# Fitting a nanobody to a fungal thioesterase

How can a binder cover greasy side chains without stranding the charges and backbone groups around them? That is the problem on this thioesterase domain-containing protein from Agaricales, where helices carrying leucine, valine and phenylalanine adjoin loops bearing arginine and lysine. All structures here are computed, as is every verdict on whether an edit strengthens, weakens or maintains binding.

Target: MATSTNAPPHALQHKGRPHFDTSQVAGNAPEEIKRVLGDPRTFFASFLKPGERPLNGFGKDIMERMTVTELSILQKAEEPEKMEGRAVLEVDVSEDMVNGGGNIHGGCSAFLIDMASSFALTALNLYETGRKHPSVSQSLNVVYHSPAAIGERIRLVNTTLTVGKRTESVRTESTPSFFNPLRIRFSLGSDQIWNVTHHRLVASGVHIKMMPSKPKANL

Starting nanobody: QVQLQESGGGLVQPGGSLRLSCAASGRISSDYSMSWFRQAPGKEREFVATASSIEGRTFYADSVQGRFTVSRDNAKNTVYLQMNSLKPEDTAVYYCAIGDFLSPYDDPDYWGQGTQVTVSS

In silico complex, binder last:
């Protein structure tokens, strides 16, 4: 036994998150969820394991300027045993988000929907399963309605529509395995971008996310 | 650095009970979930139960719902798994795991070494 310490079990200082004032996050989500999803930097840092350094990924500067204004876990009126996650984010349109005409690029709108929908899904998953579940985009459909120019403020409104646990193809097309009711196999979300300055719908989308496939044995 | 030590595994007849314990060295914040996983021979590791810090909620795999109960004692940094009505299908190595609840589902921050549970007549 020659490693760092063999002291009797005692409380170690847990890794702390930066303090985040959750009072500006509206909605009914539990305080623990607001603490970790209310600050986009905390959420994005959660993909790093201890010792990994951050990457300058696609759209990082845009994501770090976003503000989470609402996190909610809502009961569905027609399905009272089911919940939906809701997340509202806002950001000002900046030069790194626009096309040559000074309006938000359609690709940026798609990126925002792709990324922001994860907040609603993660809030729901934390509430319903106690854990974040990995997911990848399966399908993203975006309809573009109106522009948003540099300096205008946009609001991203994201709700989970359906979260399913289907396992119908897993054994025949991938490595895994067996039914687990805490596995999230797919989600369908409704996502909207609003121009807050002019009260117009900028874009809307439907985002389907799936649990990542594991490598097949002997591939 | 957190270290996890499971105990309470063993051989039991079908219908019997076992209680697993997992003590963590170090203090576990309210931001960590304490979970149980299991791995049967030749199978992938699977989720069993979680004691979440969010509103004190607990979660179970369908295969154990109603038979297993997870609980935690924050003063002792210990999570427990009470396993009742055991079946041969419950035979596996049981692992304790602790993760920030934002850690990926299948990659908690820390794992125990595992304890064998065997259900056989």
């Amino acid at each position: 036994m020659a490693t760092s310490t063999n002291a009797p079990p005692h409380a170690l200082q847990h890794k702390g998150r930066p303090h985040f004032d959750t009072s500006q996050v509206a909605g009914n989500a539990p305080e623990e969820i607001k603490r970790v999803l209310g600050d986009p930097r905390t959420f994005f840092a959660s993909f790093l394991k201890p010792g990994e350094r951050p990457l300058n990924g696609f759209g990082k500067d845009i994501m770090e300027r976003m503000t989470v204004t609402e996190l909610s876990i809502l009961q569905k009126a027609e399905e009272p045993e089911k919940m939906e996650g809701r997340a509202v984010l806002e950001v000002d349109v900046s030069e790194d988000m626009v096309n040559g005409g000074g309006n938000i690029h359609g690709g940026c709108s798609a990126f925002l929907i792709d990324m922001a929908s994860s907040f609603a899904l993660t809030a729901l998953n934390l509430y319903e399963t106690g854990r974040k579940h990995p997911s990848v985009s399966q399908s993203l459909n975006v309809v573009y309605h109106s522009p948003a120019a540099i300096g205008e403020r946009i609001r991203l409104v994201n709700t989970t529509l359906t979260v399913g646990k289907r396992t119908e193809s897993v054994r025949t097309e991938s490595t895994p395995s067996f039914f687990n009711p805490l596995r999230i196999r797919f989600s369908l979300g409704s996502d909207q971008i609003w121009n807050v300055t002019h009260h117009r719908l900028v874009a809307s989308g439907v985002h389907i996310k799936m649990m990542p496939s594991k490598p097949k044995a002997n591939l | 650095q957190v270290q996890l030590q499971e105990s309470g595994g063993g051989l039991v007849q079908p219908g019997g009970s076992l209680r697993l314990s997992c003590a963590a060295s170090g203090r576990i914040s309210s931001d960590y979930s304490m979970s149980w996983f299991r791995q049967a021979p030749g199978k992938e590791r699977e989720f069993v139960a979680t004691a979440s810090s969010i509103e004190g909620r607990t979660f179970y795999a369908d295969s154990v719902q109603g038979r297993f109960t997870v609980s935690r004692d924050n003063a002792k940094n210990t999570v427990y798994l009470q396993m009742n009505s055991l079946k041969p299908e419950d035979t596996a190595v049981y692992y304790c795991a602790i993760g920030d609840f934002l850690s990926p589902y299948d990659d908690p921050d820390y794992w125990g070494q595992g304890t064998q549970v065997t259900v056989s007549s």

Numbering runs sequentially along each chain, without an antibody scheme. Each mutant is built on and compared with the current lead, initially the starting nanobody. Edited residues are the binder's, and the residues they touch are the target's.

## 1. E55I and D106W

Q: Glu55 in CDR2 rests on Pro30, and Asp106 in CDR3 grazes Lys214. Can both acids become hydrophobic?

A: Computed binding drops sharply, and no reliable pose emerges. Exposed greasy groups may be costly, but neither edit is tested alone.

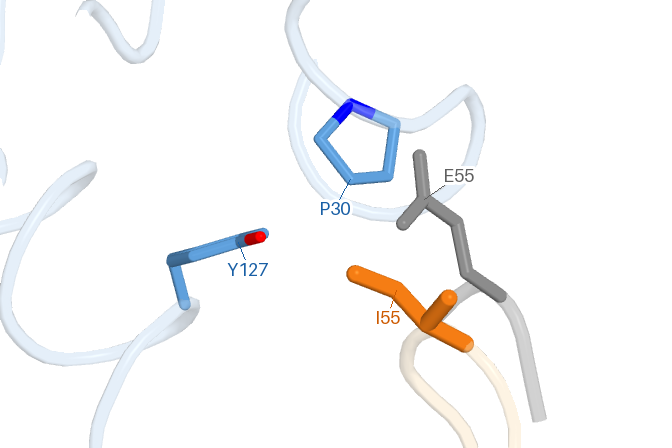
E55I near target Pro30 and Tyr127, with the old side chain gray, the new one orange and target residues blue. In every panel, a dashed line is a polar contact in that particular model; some don't hold up in repeat predictions, and the text doesn't count them.

## 2. L102V

Q: Leu102 in CDR3 contacts Val36, Ser46 and Lys132, also hydrogen-bonding to the last through its backbone. What does valine do here?

A: The mutant ranks worse and cannot be placed with confidence. Valine may be too short to fill the space.

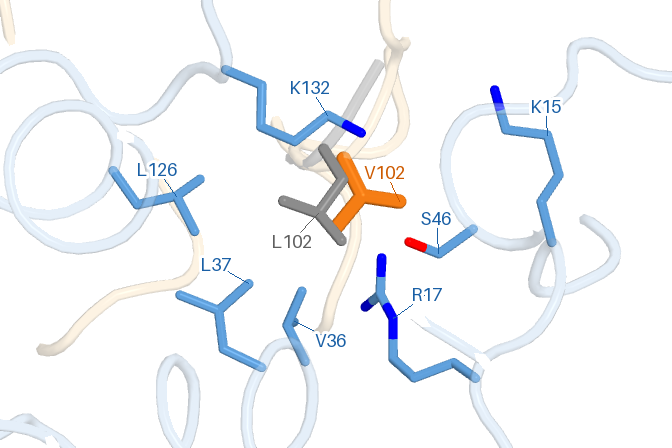
L102V with target Val36, Leu37, Ser46, Leu126 and Lys132.

## 3. F59Y

Q: Phe59 in CDR2 lies against Glu128, Thr129 and Gly130. Does adding a hydroxyl matter?

A: Computed binding holds about level, so Phe59 stays. Tyrosine keeps the packing and hydrogen-bonds to the Tyr127 backbone, perhaps only replacing a bond to water.

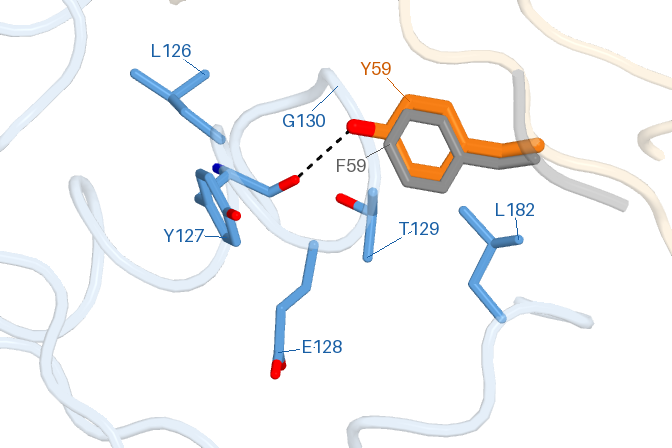
F59Y beside target Tyr127 through Gly130.

## 4. F101L

Q: Phe101 in CDR3 touches Glu32, Val36 and Leu126 and pairs backbones with Lys132. How does leucine compare?

A: It ranks better and becomes the current lead. The pose shifts, Leu101 keeps only Val36, and binder Asp31 loses its salt bridge to target Arg17. These losses do not explain the gain, though a smaller side chain may let the loop settle.

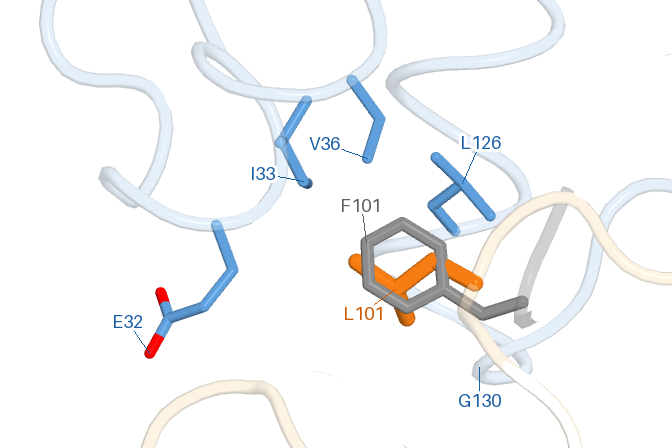
F101L with target Glu32, Val36 and Leu126.

## 5. S52G and L102D

Q: Ser52 in CDR2 brushes Gly130, while Leu102 now also reaches Thr42 and Phe43. What follows from glycine and aspartate?

A: Computed binding goes far down, leaving no trustworthy pose. Burying a carboxylate probably costs too much, although glycine could also loosen CDR2.

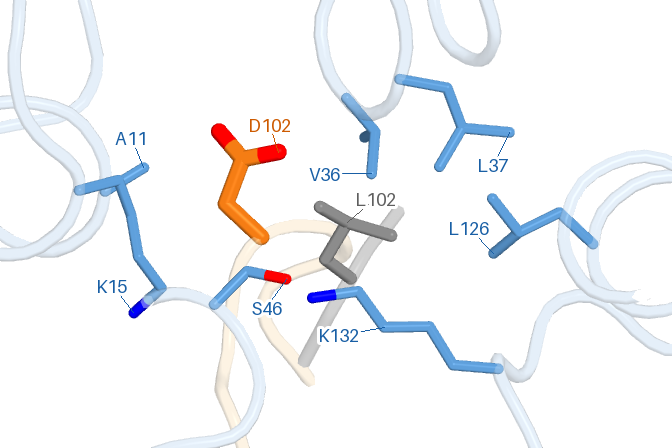
L102D among target Val36, Leu37, Ser46 and Leu126.

## 6. I54S and G99F

Q: Ile54 in CDR2 sits against Pro30, Ile33 and Leu126; Gly99 in CDR3 has no lasting partner. What if the first shrinks and the second grows?

A: The pair ranks worse. In a shifted pose, Ser54 hydrogen-bonds to Arg35 and Phe99 meets Arg131, while binder Asp100 loses target Arg17. Giving up isoleucine's nonpolar packing may outweigh the additions.

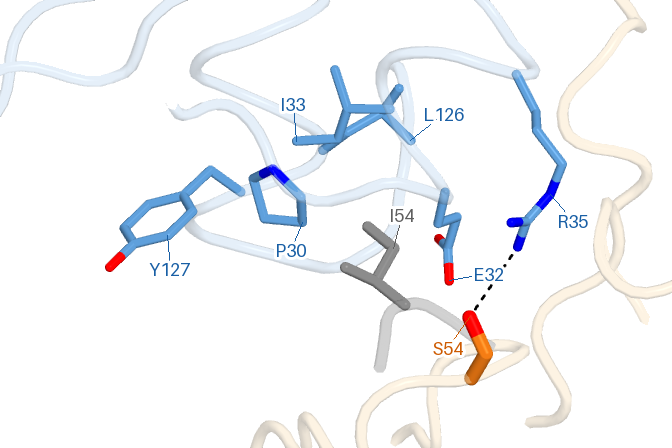
I54S near target Pro30, Ile33, Arg35 and Leu126.

## 7. L102R and D109Y

Q: Leu102 nestles by Val36 and Phe43, whereas Asp109 in CDR3 makes no consistent contact. How do arginine and tyrosine fare?

A: Computed binding goes down. The binder moves, Arg102 lies on Pro18 instead, and Tyr109 just reaches Pro50. Leucine's patch seems unsuited to a charge, though either edit could contribute.

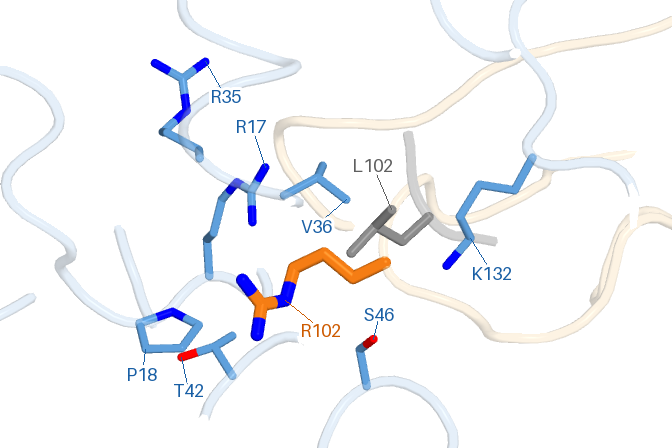
L102R with target Pro18, Val36, Thr42 and Ser46.

## 8. L101E and Y105R

Q: Leu101 touches Val36, and Tyr105 in CDR3 lies on Arg131 and His133, pairing backbones with Lys132. Can both carry charges?

A: This mutant ranks far worse, with no dependable pose. Glutamate beside valine and arginine beside a basic loop are both plausible mismatches.

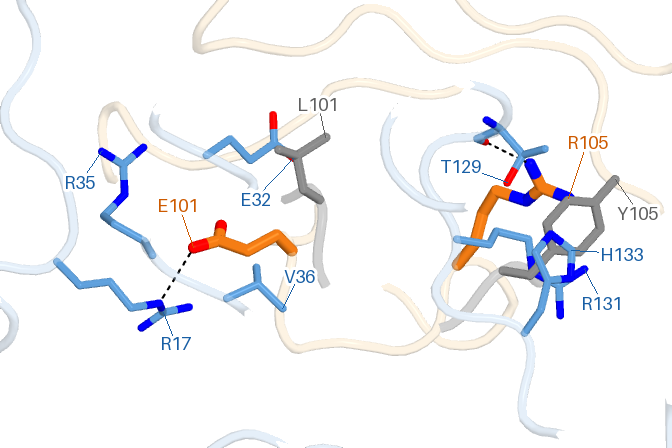
L101E and Y105R near target Val36, Arg131 and His133.

## 9. R57F

Q: Arg57 in CDR2 leans on Tyr127 and hydrogen-bonds to its backbone. Can phenylalanine stand in?

A: Computed binding falls steeply, and the placement becomes uncertain. The ring cannot donate that hydrogen bond, which probably matters.

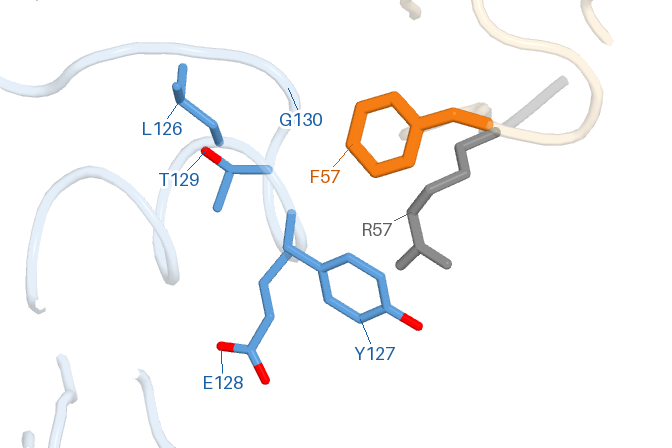
R57F laid onto the earlier design's pose, beside target Leu126 through Gly130.

## 10. S53Y and S103Y

Q: Ser53 in CDR2 skims Glu32, and Ser103 in CDR3 skims Lys132. What happens with tyrosine at both?

A: The result ranks much worse and yields no convincing complex. One or both rings may crowd the interface or distort a loop.

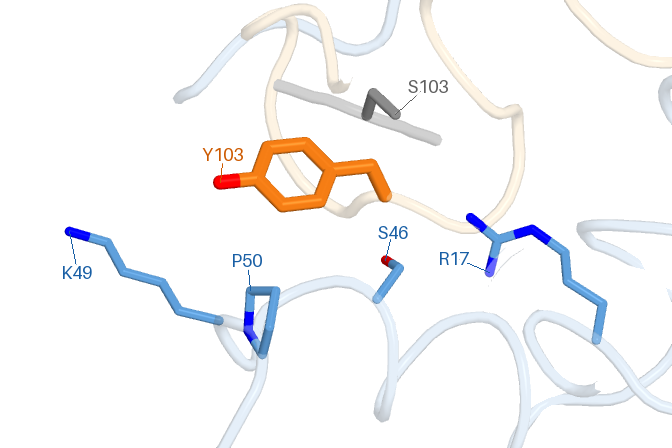
S103Y laid onto the earlier design's pose, near target Arg17, Ser46, Lys49 and Pro50.

## 11. I98F and D100W

Q: In CDR3, Ile98 has no regular partner and Asp100 forms a salt bridge with Arg17. What do aromatics bring?

A: Computed binding goes up, making this the current lead. The pose adjusts, and Trp100 covers Lys15, Val36, Thr42 and Ser46. That broad packing likely outweighs the salt bridge, although Phe98, still without a steady contact, could help indirectly.

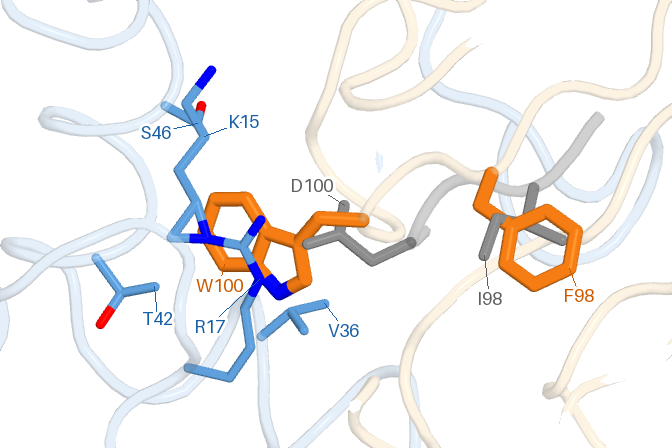
D100W and I98F with target Lys15, Arg17, Val36, Thr42 and Ser46.

## 12. S53R and L102M

Q: Ser53 lightly touches Glu32, and Leu102 contacts Val36, Thr42, Phe43, Ser46 and Lys132. How do longer side chains perform?

A: They rank far worse, without a credible pose. Arginine may not fit, or flexible methionine may fill leucine's space poorly.

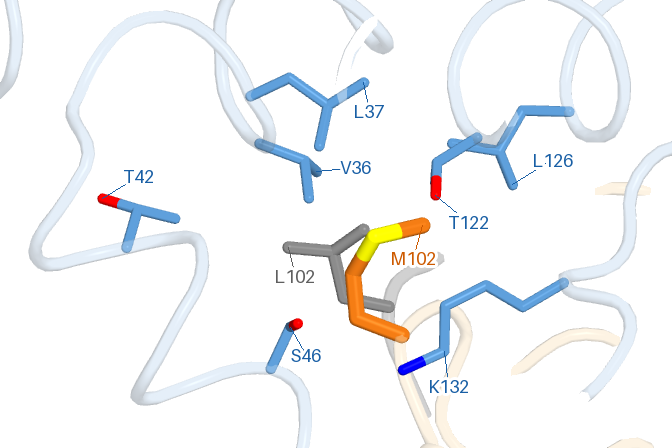
L102M among target Val36, Leu37, Thr42, Ser46 and Leu126.

## 13. D109Y

Q: Asp109 now grazes Lys15. What does tyrosine do on its own?

A: Computed binding plunges, and no pose is well supported. So faint a contact does not explain this; aspartate may support the shape of CDR3.

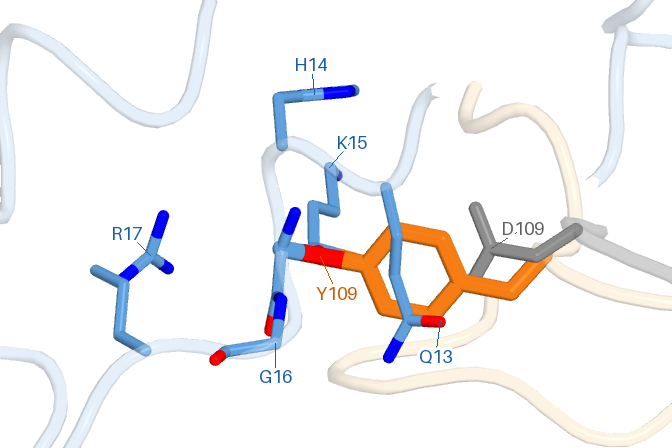
D109Y near target Gln13 through Arg17.

## 14. L102F and Y105R

Q: Leu102 occupies the Val36 and Phe43 patch, and Tyr105 lies along Arg131 to His133. What of phenylalanine and arginine?

A: The mutant ranks worse. As the pose shifts, Phe102 contacts Arg35 and Val36 but not Phe43, Trp100 leaves Val36, and Arg105 approaches Lys49. Poor fit and like-charge repulsion may both count.

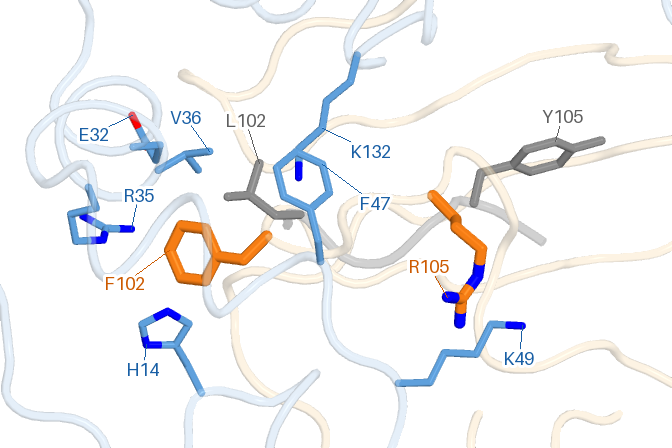
L102F and Y105R with target Arg35, Val36, Lys49 and Lys132.

## 15. L102G

Q: What happens without the Leu102 side chain, which spans Val36, Thr42, Phe43, Ser46 and Lys132?

A: Down goes computed binding. In an altered pose, the Gly102 backbone hydrogen-bonds to Ser46 and Lys132, which apparently cannot replace the packing.

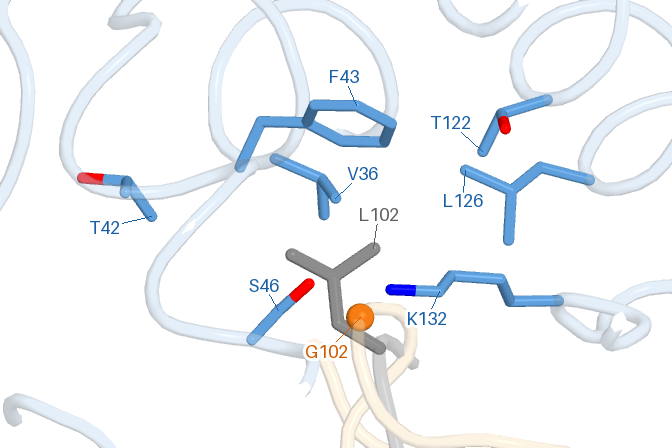
L102G with target Val36, Phe43, Ser46 and Lys132.

## 16. S33N and G99Y

Q: Ser33 in CDR1 hydrogen-bonds to the Gly130 backbone, and Gly99 lacks a stable contact. How do asparagine and tyrosine compare?

A: Together they rank better and become the current lead. Asn33 keeps the bond and Tyr99 lies against Arg131, though the pose shifts and Tyr105 loses its backbone bond to Lys132. Aromatic packing on arginine may help, but Phe99 made that contact in a mutant that ranked worse, and neither edit is isolated.

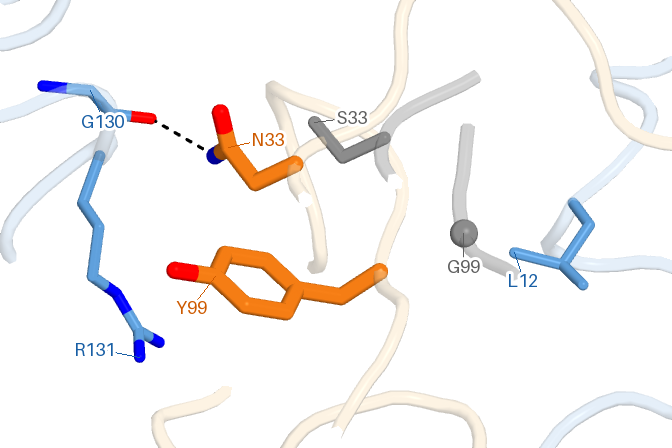
S33N and G99Y near target Leu12, Gly130 and Arg131.

## 17. L101F

Q: Leu101 now touches Glu32 and Val36. What does restoring phenylalanine do?

A: Computed binding goes down, so leucine stays. Phe101 meets Leu126 instead, and the binder shifts, bringing its framework against target Phe178 and Asn180. Trp100 loses Val36 and Thr42, and Asp31 loses Arg35, suggesting that the ring disturbs the overall fit.

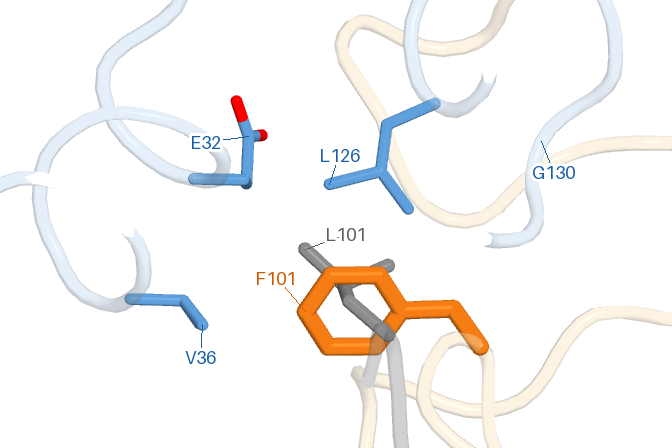
L101F with target Glu32, Val36 and Leu126.

## What this target wants

The best design is mutant 16, carrying S33N, I98F, G99Y, D100W and F101L. It ranks far better than the start, with a confidently predicted interface.

Final nanobody: QVQLQESGGGLVQPGGSLRLSCAASGRISSDYNMSWFRQAPGKEREFVATASSIEGRTFYADSVQGRFTVSRDNAKNTVYLQMNSLKPEDTAVYYCAFYWLLSPYDDPDYWGQGTQVTVSS

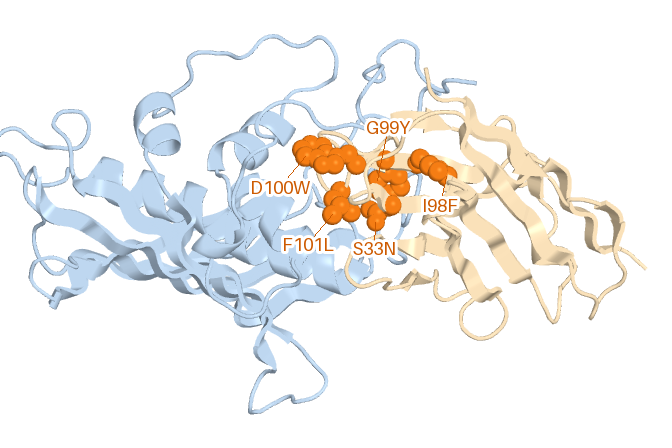
The final complex, with the target pale blue, the binder pale orange and side chains changed from the start as orange spheres.

The predictions favor a hydrophobic CDR3 around target Val36: tryptophan at binder position 100 and leucines at 101 and 102. Every mutant replacing Leu102 ranks worse, although only valine and glycine are tested alone.

Around this core, they favor nonpolar Ile54 against target Pro30, Ile33 and Leu126, and hydrogen-bond donors at binder positions 33 and 57 for the backbone of target Gly130 and Tyr127. Either phenylalanine or tyrosine serves at binder position 59, and Tyr99 covers target Arg131. In the final model, binder Tyr32 also engages target Ala11 and Leu12, while binder Asp31 and Asp106 pair with target Arg35 and Lys214.

The predictions argue against phenylalanine at binder positions 57 and 101 and tyrosine at 109. Paired edits more tentatively discourage charges at 101 and 102, arginine at 105 and bulk at 53 or 103.